Minibinder mutations against isopentenyl phosphate kinase

This site on isopentenyl phosphate kinase from Thermoflexus is crowded with arginines, with a few acidic and nonpolar residues among them. Each arginine carries a positive charge on a long, flexible stem, and a binder that covers it must make up for the water it displaces. The structures and binding outcomes described here all come from computation, and none has been measured.

Target sequence: MRDSGERIFIKLGGSLITDKRRERRARLRVIRRLAREIREALAERPGLRILVGHGSGSFGHAAAARTRIHQGISRPEDWWGFAEVAFAAAELHMQVRRAFHEAGLPTLSIPPSAVAEAAGGFPVAFEVRAFQRAWEAGLIPLTGGDVVFDREQGAAILSTEGVFDALLEPLQPTRILLVGDVAGVLADGPGGRQVIPHLTPERFREIQNAVGGSQGIDVTGGMRAKLEMALRWVERDPKLEVWIFSGRRPGALRDALRDPPRIRGTRITGM

Starting sequence of the 81-residue helical binder: MSEKEKKYLEKFRKLVAEYRAIKAAGGKPSEELYDEIDKYLELYSRAIDENGSPSDEEIFQEAYQVYREVEADNFEQEAAE

Folding the sequences together gives this model.
Amino acid sequence: MRDSGERIFIKLGGSLITDKRRERRARLRVIRRLAREIREALAERPGLRILVGHGSGSFGHAAAARTRIHQGISRPEDWWGFAEVAFAAAELHMQVRRAFHEAGLPTLSIPPSAVAEAAGGFPVAFEVRAFQRAWEAGLIPLTGGDVVFDREQGAAILSTEGVFDALLEPLQPTRILLVGDVAGVLADGPGGRQVIPHLTPERFREIQNAVGGSQGIDVTGGMRAKLEMALRWVERDPKLEVWIFSGRRPGALRDALRDPPRIRGTRITGM
Amino acid sequence: MSEKEKKYLEKFRKLVAEYRAIKAAGGKPSEELYDEIDKYLELYSRAIDENGSPSDEEIFQEAYQVYREVEADNFEQEAAE
């Protein structure tokens, strides 16, 4: 009998799959290896259900900065910026999709621009049917950061974390893997910078409130937003765990998809 | 270090040496060779998880740094095509 229970969301971080120093440069070898690792994990656990999303990396961020689409639409000609950001996001997405397809993964691409609407940058409408139907069919929904329509400002950027946030309740994952370029959440310690093995909302608040702390958490590089979102997720759902770890180490993603997982990184839980 | 760890690390190092020799001769290493480099670093990492001590992880980090250099070289080569 197949493993019927586990549902895992996987984010492939933009800094993992692109070179931020080079506009429109995907790390194809890394992407292909990550696809192979997922394929191997699914072969070991045929009942496992996964949703894969990726960051837009240098592709989406460069186009968004150039068009200033995150500030919304003020004039009719600003809509070209919407199309340009969507195009840039799609360029990276196709490379991810191709690598996954060539690895034998049966993906279904679902761009947020086609299924989501935001207000003030936060999702307020999200069509989940394609994601649900993909899982029922044994397909892998594949998504990523994208531009979306916004009821207040015309257009907004919806991150992969924002997509995951909208999908938590309808899809009920038990594990979310935030796979990036860094080993985990780092903090200052007696031996220098160290990965924090485990965080909870309570522990994070204690660390942030500590006086005279040489023990500060490193929240640079977008880690603060990622960490705060993960803490909100696990606070809402006591059975969920979130892991932050590096996908640059060969085998790391494959091992993170095992039961039990083997992960060198930061585990985030409600308790 | 366990016997599995020694075996996999030795094989990884041989494969990297082969990669570098091909590059030094002006050649283009095969995708299969690079796949083998990935494979043996992964096997080494997993062997450490099974039996390793913290000091084995330090040795792994040295091998991992070499791997990152190979990865960067391959990335730049792809851009040239």
């Amino acid at each position: 009998m197949r493993d019927s229970g586990e549902r895992i969301f996987i984010k492939l971080g933009g800094s993992l799959i692109t070179d931020k120093r080079r506009e429109r440069r995907a790390r194809l070898r890394v992407i292909r290896r990550l696809a192979r690792e997922i394929r191997e994990a699914l072969a070991e656990r045929p009942g496992l259900r996964i949703l894969v999303g990726h960051g837009s990396g240098s592709f989406g961020h460069a186009a968004a900065a150039r068009t200033r689409i995150h500030q919304g639409i003020s004039r009719p000609e600003d809509w070209w910026g919407f199309a340009e950001v969507a195009f840039a996001a799609a360029e990276l997405h196709m490379q991810v999709r191709r690598a996954f397809h060539e690895a034998g993964l049966p993906t279904l691409s679902i761009p947020p621009s086609a299924v989501a609407e935001a207000a003030g940058g936060f999702p307020v409408a999200f069509e989940v049917r394609a994601f649900q139907r993909a899982w029922e069919a044994g397909l892998i929904p594949l998504t990523g950061g994208d531009v979306v329509f916004d009821r207040e400002q015309g257009a907004a950027i919806l991150s992969t974390e924002g997509v995951f946030d909208a999908l938590l309740e309808p899809l009920q994952p038990t594990r979310i893997l935030l796979v990036g370029d860094v080993a985990g959440v780092l903090a200052d310690g007696p031996g220098g910078r160290q990965v924090i093995p485990h965080l909870t909302p309570e522990r994070f608040r204690e660390i942030q409130n500590a006086v005279g702390g040489s023990q500060g958490i490193d929240v640079t590089g977008g880690m603060r937003a990622k960490l705060e979102m993960a803490l909100r997720w696990v606070e809402r759902d006591p059975k969920l765990e979130v892991w932050i770890f590096s996908g640059r180490r060969p085998g790391a993603l494959r091992d993170a998809l095992r039961d039990p997982p083997r992960i060198r990184g930061t585990r985030i839980t409600g308790m | 270090m366990s016997e599995k760890e020694k075996k996999y690390l030795e094989k990884f190092r041989k494969l990297v040496a082969e990669y570098r020799a091909i590059k030094a001769a002006g050649g283009k290493p095969s995708e299969e060779l690079y796949d083998e480099i990935d494979k043996y670093l992964e096997l080494y990492s997993r062997a450490i998880d099974e039996n390793g001590s913290p000091s084995d992880e330090e040795i792994f980090q040295e091998a991992y740094q070499v791997y990152r250099e190979v990865e960067a070289d391959n990335f730049e080569q792809e851009a040239a095509e």

Each design is made from, and compared with, the reference, meaning the best design so far. Mutations are always in the binder.

1. Arginine 46 to proline changes a helix 2 residue that lies near the like charges of target Arg254 and Arg258. The design is a far poorer predicted binder than the start, which remains the reference. No reliable bound arrangement emerges. Proline lacks the backbone hydrogen that a helix needs, and the distortion probably outweighs any relief from repulsion.

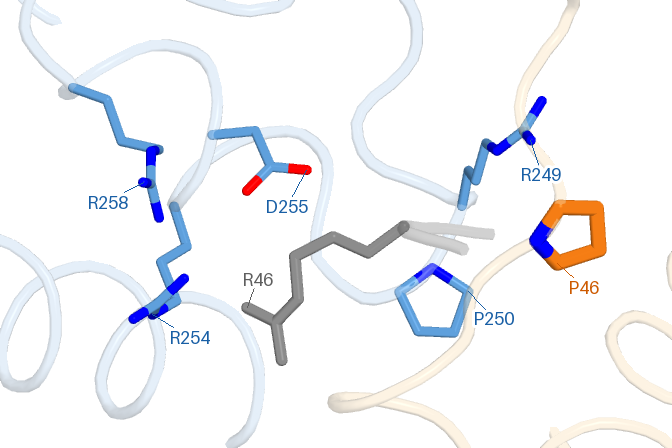
Arginine 46 to proline is overlaid on the reference pose near target Arg254 and Arg258, with the old side chain gray, the new one orange and target residues blue. Throughout, dashed lines are the polar contacts of just the one model drawn; the text follows the consensus of the predictions, so the two can differ.

2. Tyrosine 34 to tryptophan enlarges a helix 2 residue that rests against target Arg29 and shares a backbone hydrogen bond with it. This is a much poorer predicted binder and is set aside. Its placement on the target is uncertain; the larger ring may not fit.

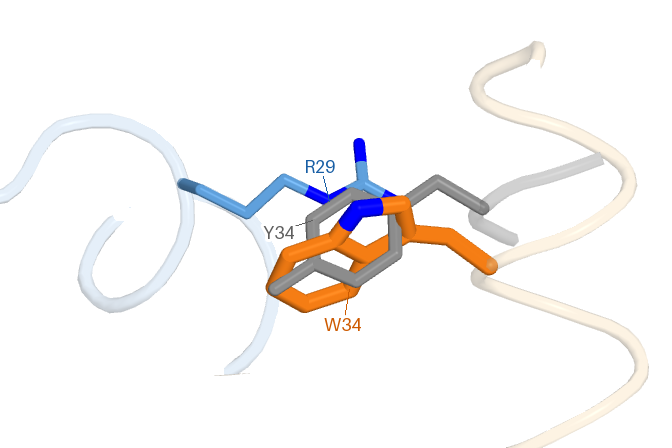
Tyrosine 34 to tryptophan is overlaid on the reference pose beside target Arg29.

3. Glutamate 71 to methionine, in helix 3, replaces an acid that forms a salt bridge with target Arg248. The result is a far poorer predicted binder, so glutamate stays. With no dependable pose to inspect, one can only infer that the starting interface relies on this charge pair.

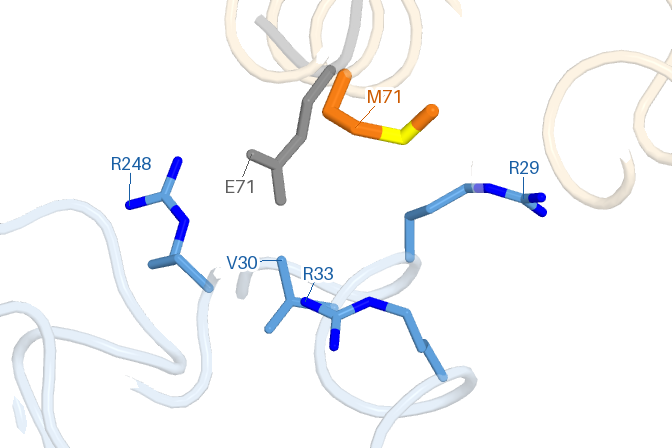
Glutamate 71 to methionine is overlaid on the reference pose near target Val30, Arg33 and Arg248.

4. Alanine 72 to aspartate puts an acid at a helix 3 position with no consistent target contact. The design is a better predicted binder and becomes the reference. Asp72 forms salt bridges with target Arg27 and Arg248, probably helping by tying the helix to two separate loops. Binder Glu42 also ceases to lie near the like charges of target Glu37 and Glu40.

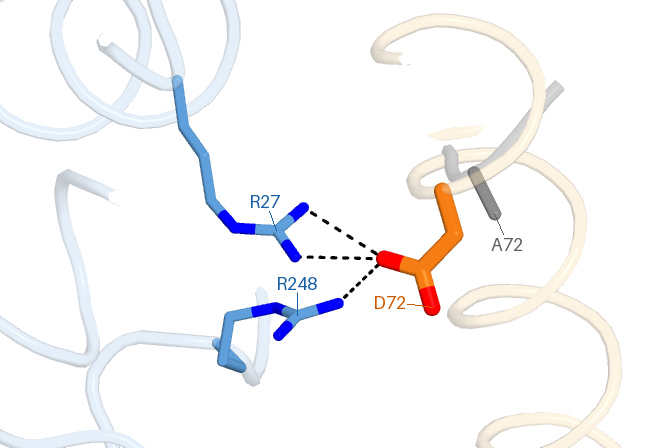
Alanine 72 to aspartate is shown with target Arg27 and Arg248.

5. Aspartate 72 to lysine reverses the charge paired with target Arg27 and Arg248. A far poorer predicted binder results, and Asp72 is retained. The binder has no well-defined position, plausibly because repulsion replaces attraction. Here acid outranks neutral alanine, and a base does badly.

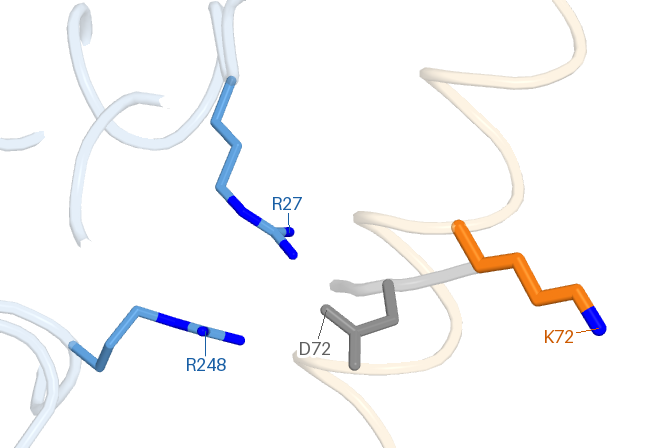
Aspartate 72 to lysine is overlaid on the reference pose beside target Arg27 and Arg248.

6. Glutamate 42 to tyrosine comes with phenylalanine 75 to tyrosine. Glu42, in helix 2, lies against target Pro250 and Gly251 and pairs with Arg254. Phe75, in helix 3, contacts target Asp19, Arg22, Arg25 and Arg27, with a backbone hydrogen bond to Arg25. The combination is a much poorer predicted binder and is dropped. No trustworthy complex is obtained. The lost charge or either new side chain's fit could be responsible.

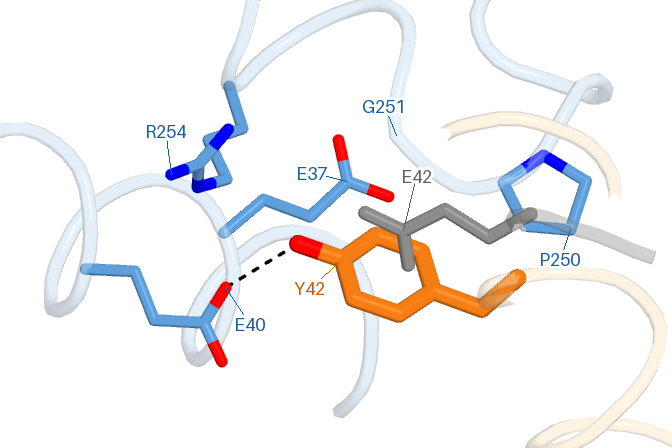
Glutamate 42 to tyrosine is shown with target Pro250, Gly251 and Arg254.

7. Aspartate 38 to glutamate lengthens a helix 2 acid that pairs with target Arg29. This design is a better predicted binder and takes over as the reference. Glu38 now forms a salt bridge with target Arg33 and lies against both Arg33 and Pro250, so the extra methylene seems to add reach and packing. Binder Glu42 gains a salt bridge with target Arg36, although it again approaches Glu37 and Glu40.

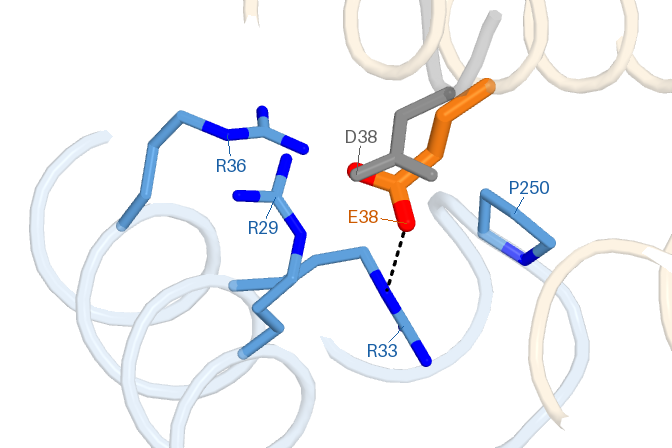
Aspartate 38 to glutamate is shown with target Arg29, Arg33 and Pro250.

8. Glutamate 78 to tryptophan places a large ring near the end of helix 3, where the acid only grazes target Arg25 and Arg29. It is a far poorer predicted binder, leaving the reference unchanged. The bound pose is unresolved, and the faint original contacts do not explain so large a loss.

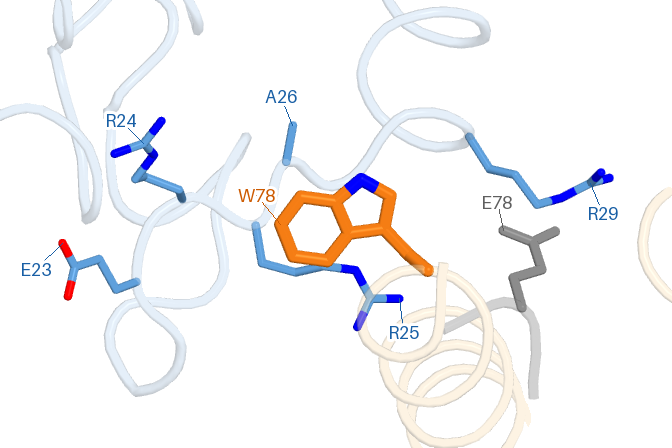
Glutamate 78 to tryptophan is overlaid on the reference pose near target Arg25 and Arg29.

9. Tyrosine 67 to alanine and phenylalanine 75 to glutamate remove two rings from helix 3. Tyr67 rests on target Pro250, and Phe75 on target Asp19, Arg25 and Arg27. Together they give a far poorer predicted binder, and neither is kept. The binder shifts, Ala67 has no lasting contact, and Glu75 pairs with target Arg22 and Arg25. New salt bridges apparently cannot replace the ring packing, though this design alone cannot apportion the loss.

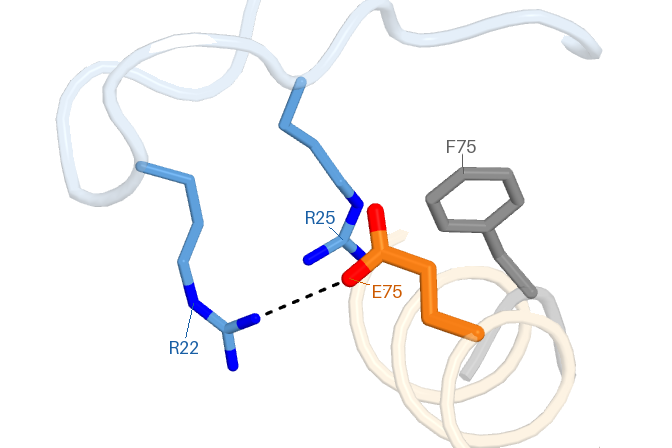
Phenylalanine 75 to glutamate is shown with target Arg22 and Arg25, the old binder overlaid on the new pose.

10. Tyrosine 64 to glutamate replaces a helix 3 residue that lies along target Arg248 and Arg249 and hydrogen-bonds to the latter's backbone. The design is a poorer predicted binder and is not carried forward. In a shifted pose, Glu64 pairs with target Arg27 and still touches Arg248, but leaves Arg249. A broad ring may hold this loop better than a charge does.

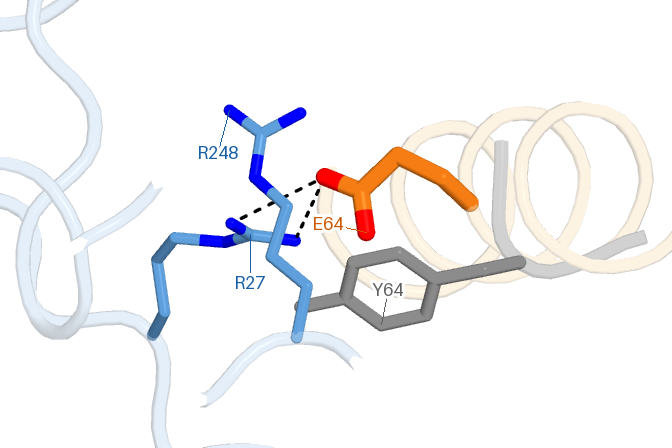
Tyrosine 64 to glutamate is shown with target Arg27 and Arg248, the old binder overlaid on the new pose.

11. Phenylalanine 75 to threonine shrinks the side chain nestled against target Asp19, Arg25 and Arg27. This makes a much poorer predicted binder, so Phe75 stays. Thr75 only brushes Asp19 and Arg27, and the backbone hydrogen bond to Arg25 is gone. It is probably too short to fill the space.

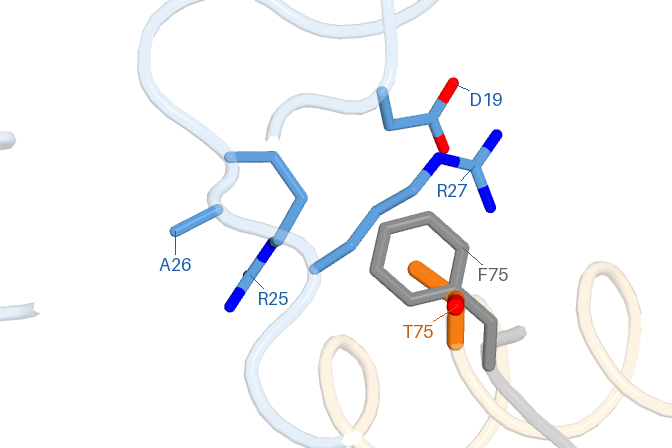
Phenylalanine 75 to threonine is shown with target Asp19, Arg25 and Arg27.

12. Phenylalanine 75 to glutamate, now alone, replaces the same ring against target Asp19, Arg25 and Arg27. It is a poorer predicted binder, and the reference holds. Glu75 lies against target Arg27 and pairs with it, but sits near the like charge of Asp19, while binder Asp72 loses its own bridge to Arg27. Partial compensation may explain why glutamate costs less than threonine. The steeper loss in design 9 suggests that binder Tyr67 also contributes.

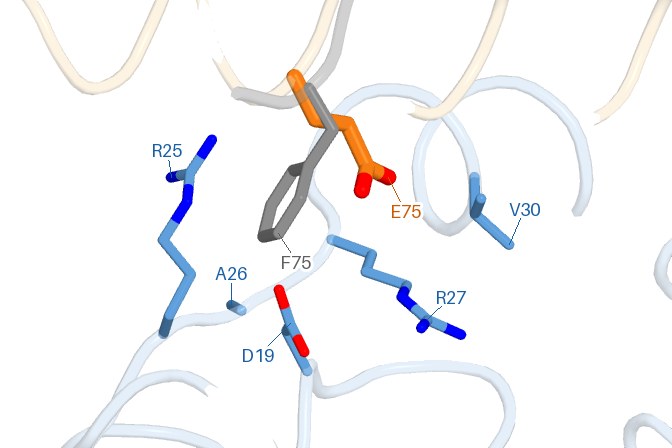
Phenylalanine 75 to glutamate is shown with target Asp19, Arg25 and Arg27.

13. Alanine 79 to phenylalanine adds bulk near the end of helix 3, where alanine just reaches target Arg25. The outcome is a far poorer predicted binder, which is discarded. No convincing pose is found; the ring might crowd the neighboring target loop.

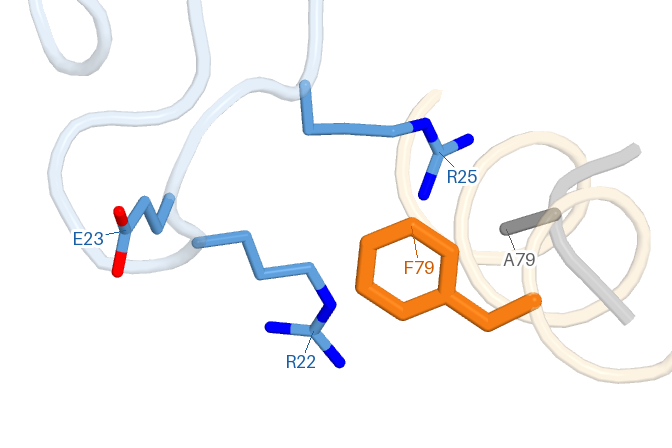
Alanine 79 to phenylalanine is overlaid on the reference pose near target Arg22, Glu23 and Arg25.

14. Serine 45 to glutamine, in helix 2, accompanies phenylalanine 60 to aspartate, in helix 3. Ser45 hydrogen-bonds to target Arg249, and Phe60 leans on it. This design is a much poorer predicted binder and is set aside. Gln45 keeps the hydrogen bond, Asp60 pairs with target Arg264, and binder Glu57 loses its salt bridge to Arg249. A disrupted cluster around Arg249 is a plausible cause, but neither mutation is tested alone.

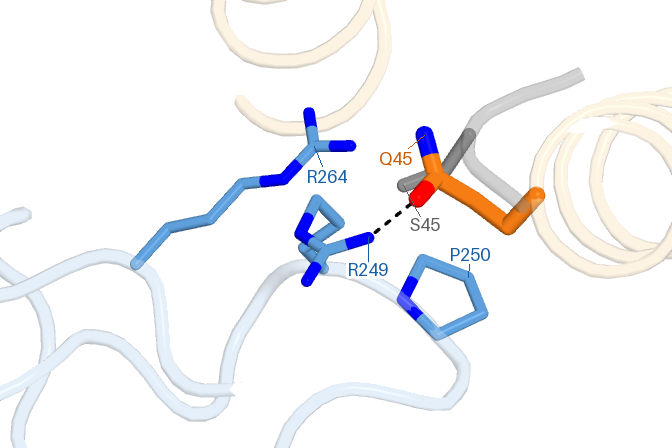
Serine 45 to glutamine is shown with target Arg249, Pro250 and Arg264.

15. Tyrosine 64 to phenylalanine comes with asparagine 74 to alanine, both in helix 3. Tyr64 covers target Arg248 and Arg249 and hydrogen-bonds to the Arg249 backbone, while Asn74 skims target Arg29. The pair yields a better predicted binder, the new reference. Phe64 keeps the packing without the hydrogen bond, and Ala74 still hardly meets Arg29. Binder Glu71 gains contact with target Val30, and binder Phe75 with target Arg22. The less polar ring or alanine's preference for helices could help, but their effects are not separated.

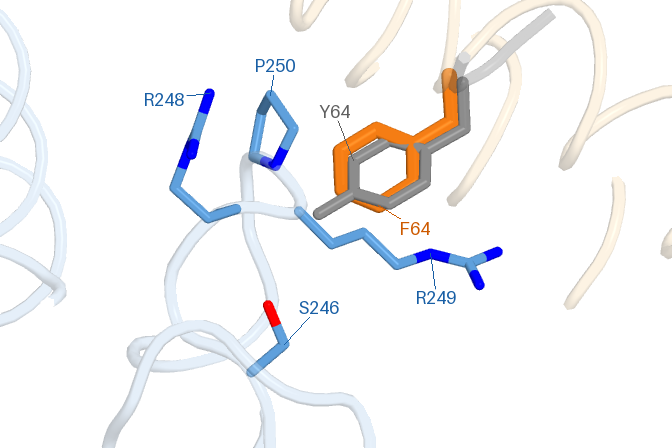
Tyrosine 64 to phenylalanine is shown with target Arg248, Arg249 and Pro250.

16. Glutamate 71 to methionine is made in a reference where the acid touches target Val30 and pairs with Arg33 and Arg248. The design is a comparable predicted binder, and the reference keeps Glu71. Met71 loses those contacts and only grazes target Arg29. Since the same mutation is very costly in design 3, the intervening changes may cushion it, perhaps through binder Asp72 also engaging Arg248.

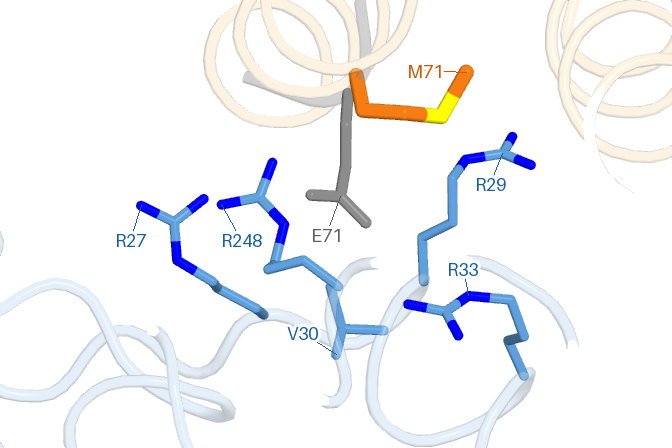
Glutamate 71 to methionine is shown with target Arg29, Val30, Arg33 and Arg248.

The best overall is design 15, a far better predicted binder than the start, with a confidently modelled interface. It carries aspartate 38 to glutamate, tyrosine 64 to phenylalanine, alanine 72 to aspartate and asparagine 74 to alanine.

Final sequence: MSEKEKKYLEKFRKLVAEYRAIKAAGGKPSEELYDEIEKYLELYSRAIDENGSPSDEEIFQEAFQVYREVEDDAFEQEAAE

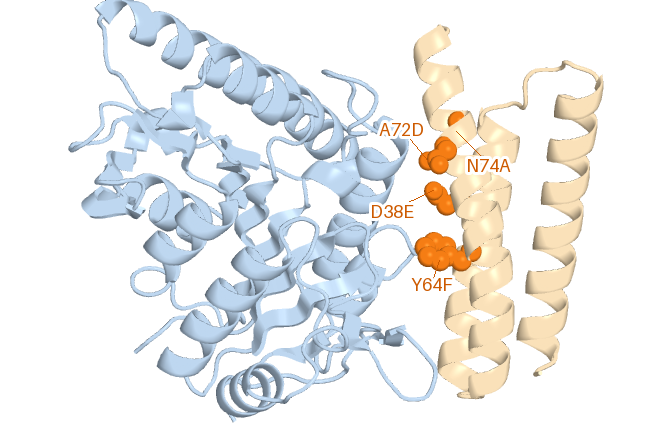
The whole final complex is shown with the target pale blue, the binder pale orange and side chains that differ from the start as orange spheres.

Against this target, the predictions favor well-placed acids combined with aromatic packing. Binder position 38 prefers glutamate, which reaches target Arg33, and position 72 prefers aspartate, between target Arg27 and Arg248. Binder Glu42, Glu57 and Glu71 extend the salt-bridge network, though the need for Glu71 depends on the rest of the sequence. Rings are favored at binder position 64, over target Arg248 and Arg249, and at 75, against the target loop bearing Arg25 and Arg27. Less direct evidence supports keeping binder Phe60 and Tyr67.

The predictions disfavor trading these rings for acids or small residues, even when a new salt bridge forms. They also argue against a positive charge at binder position 72, proline at 46 within helix 2, and bulkier aromatic side chains at 34, 78 and 79.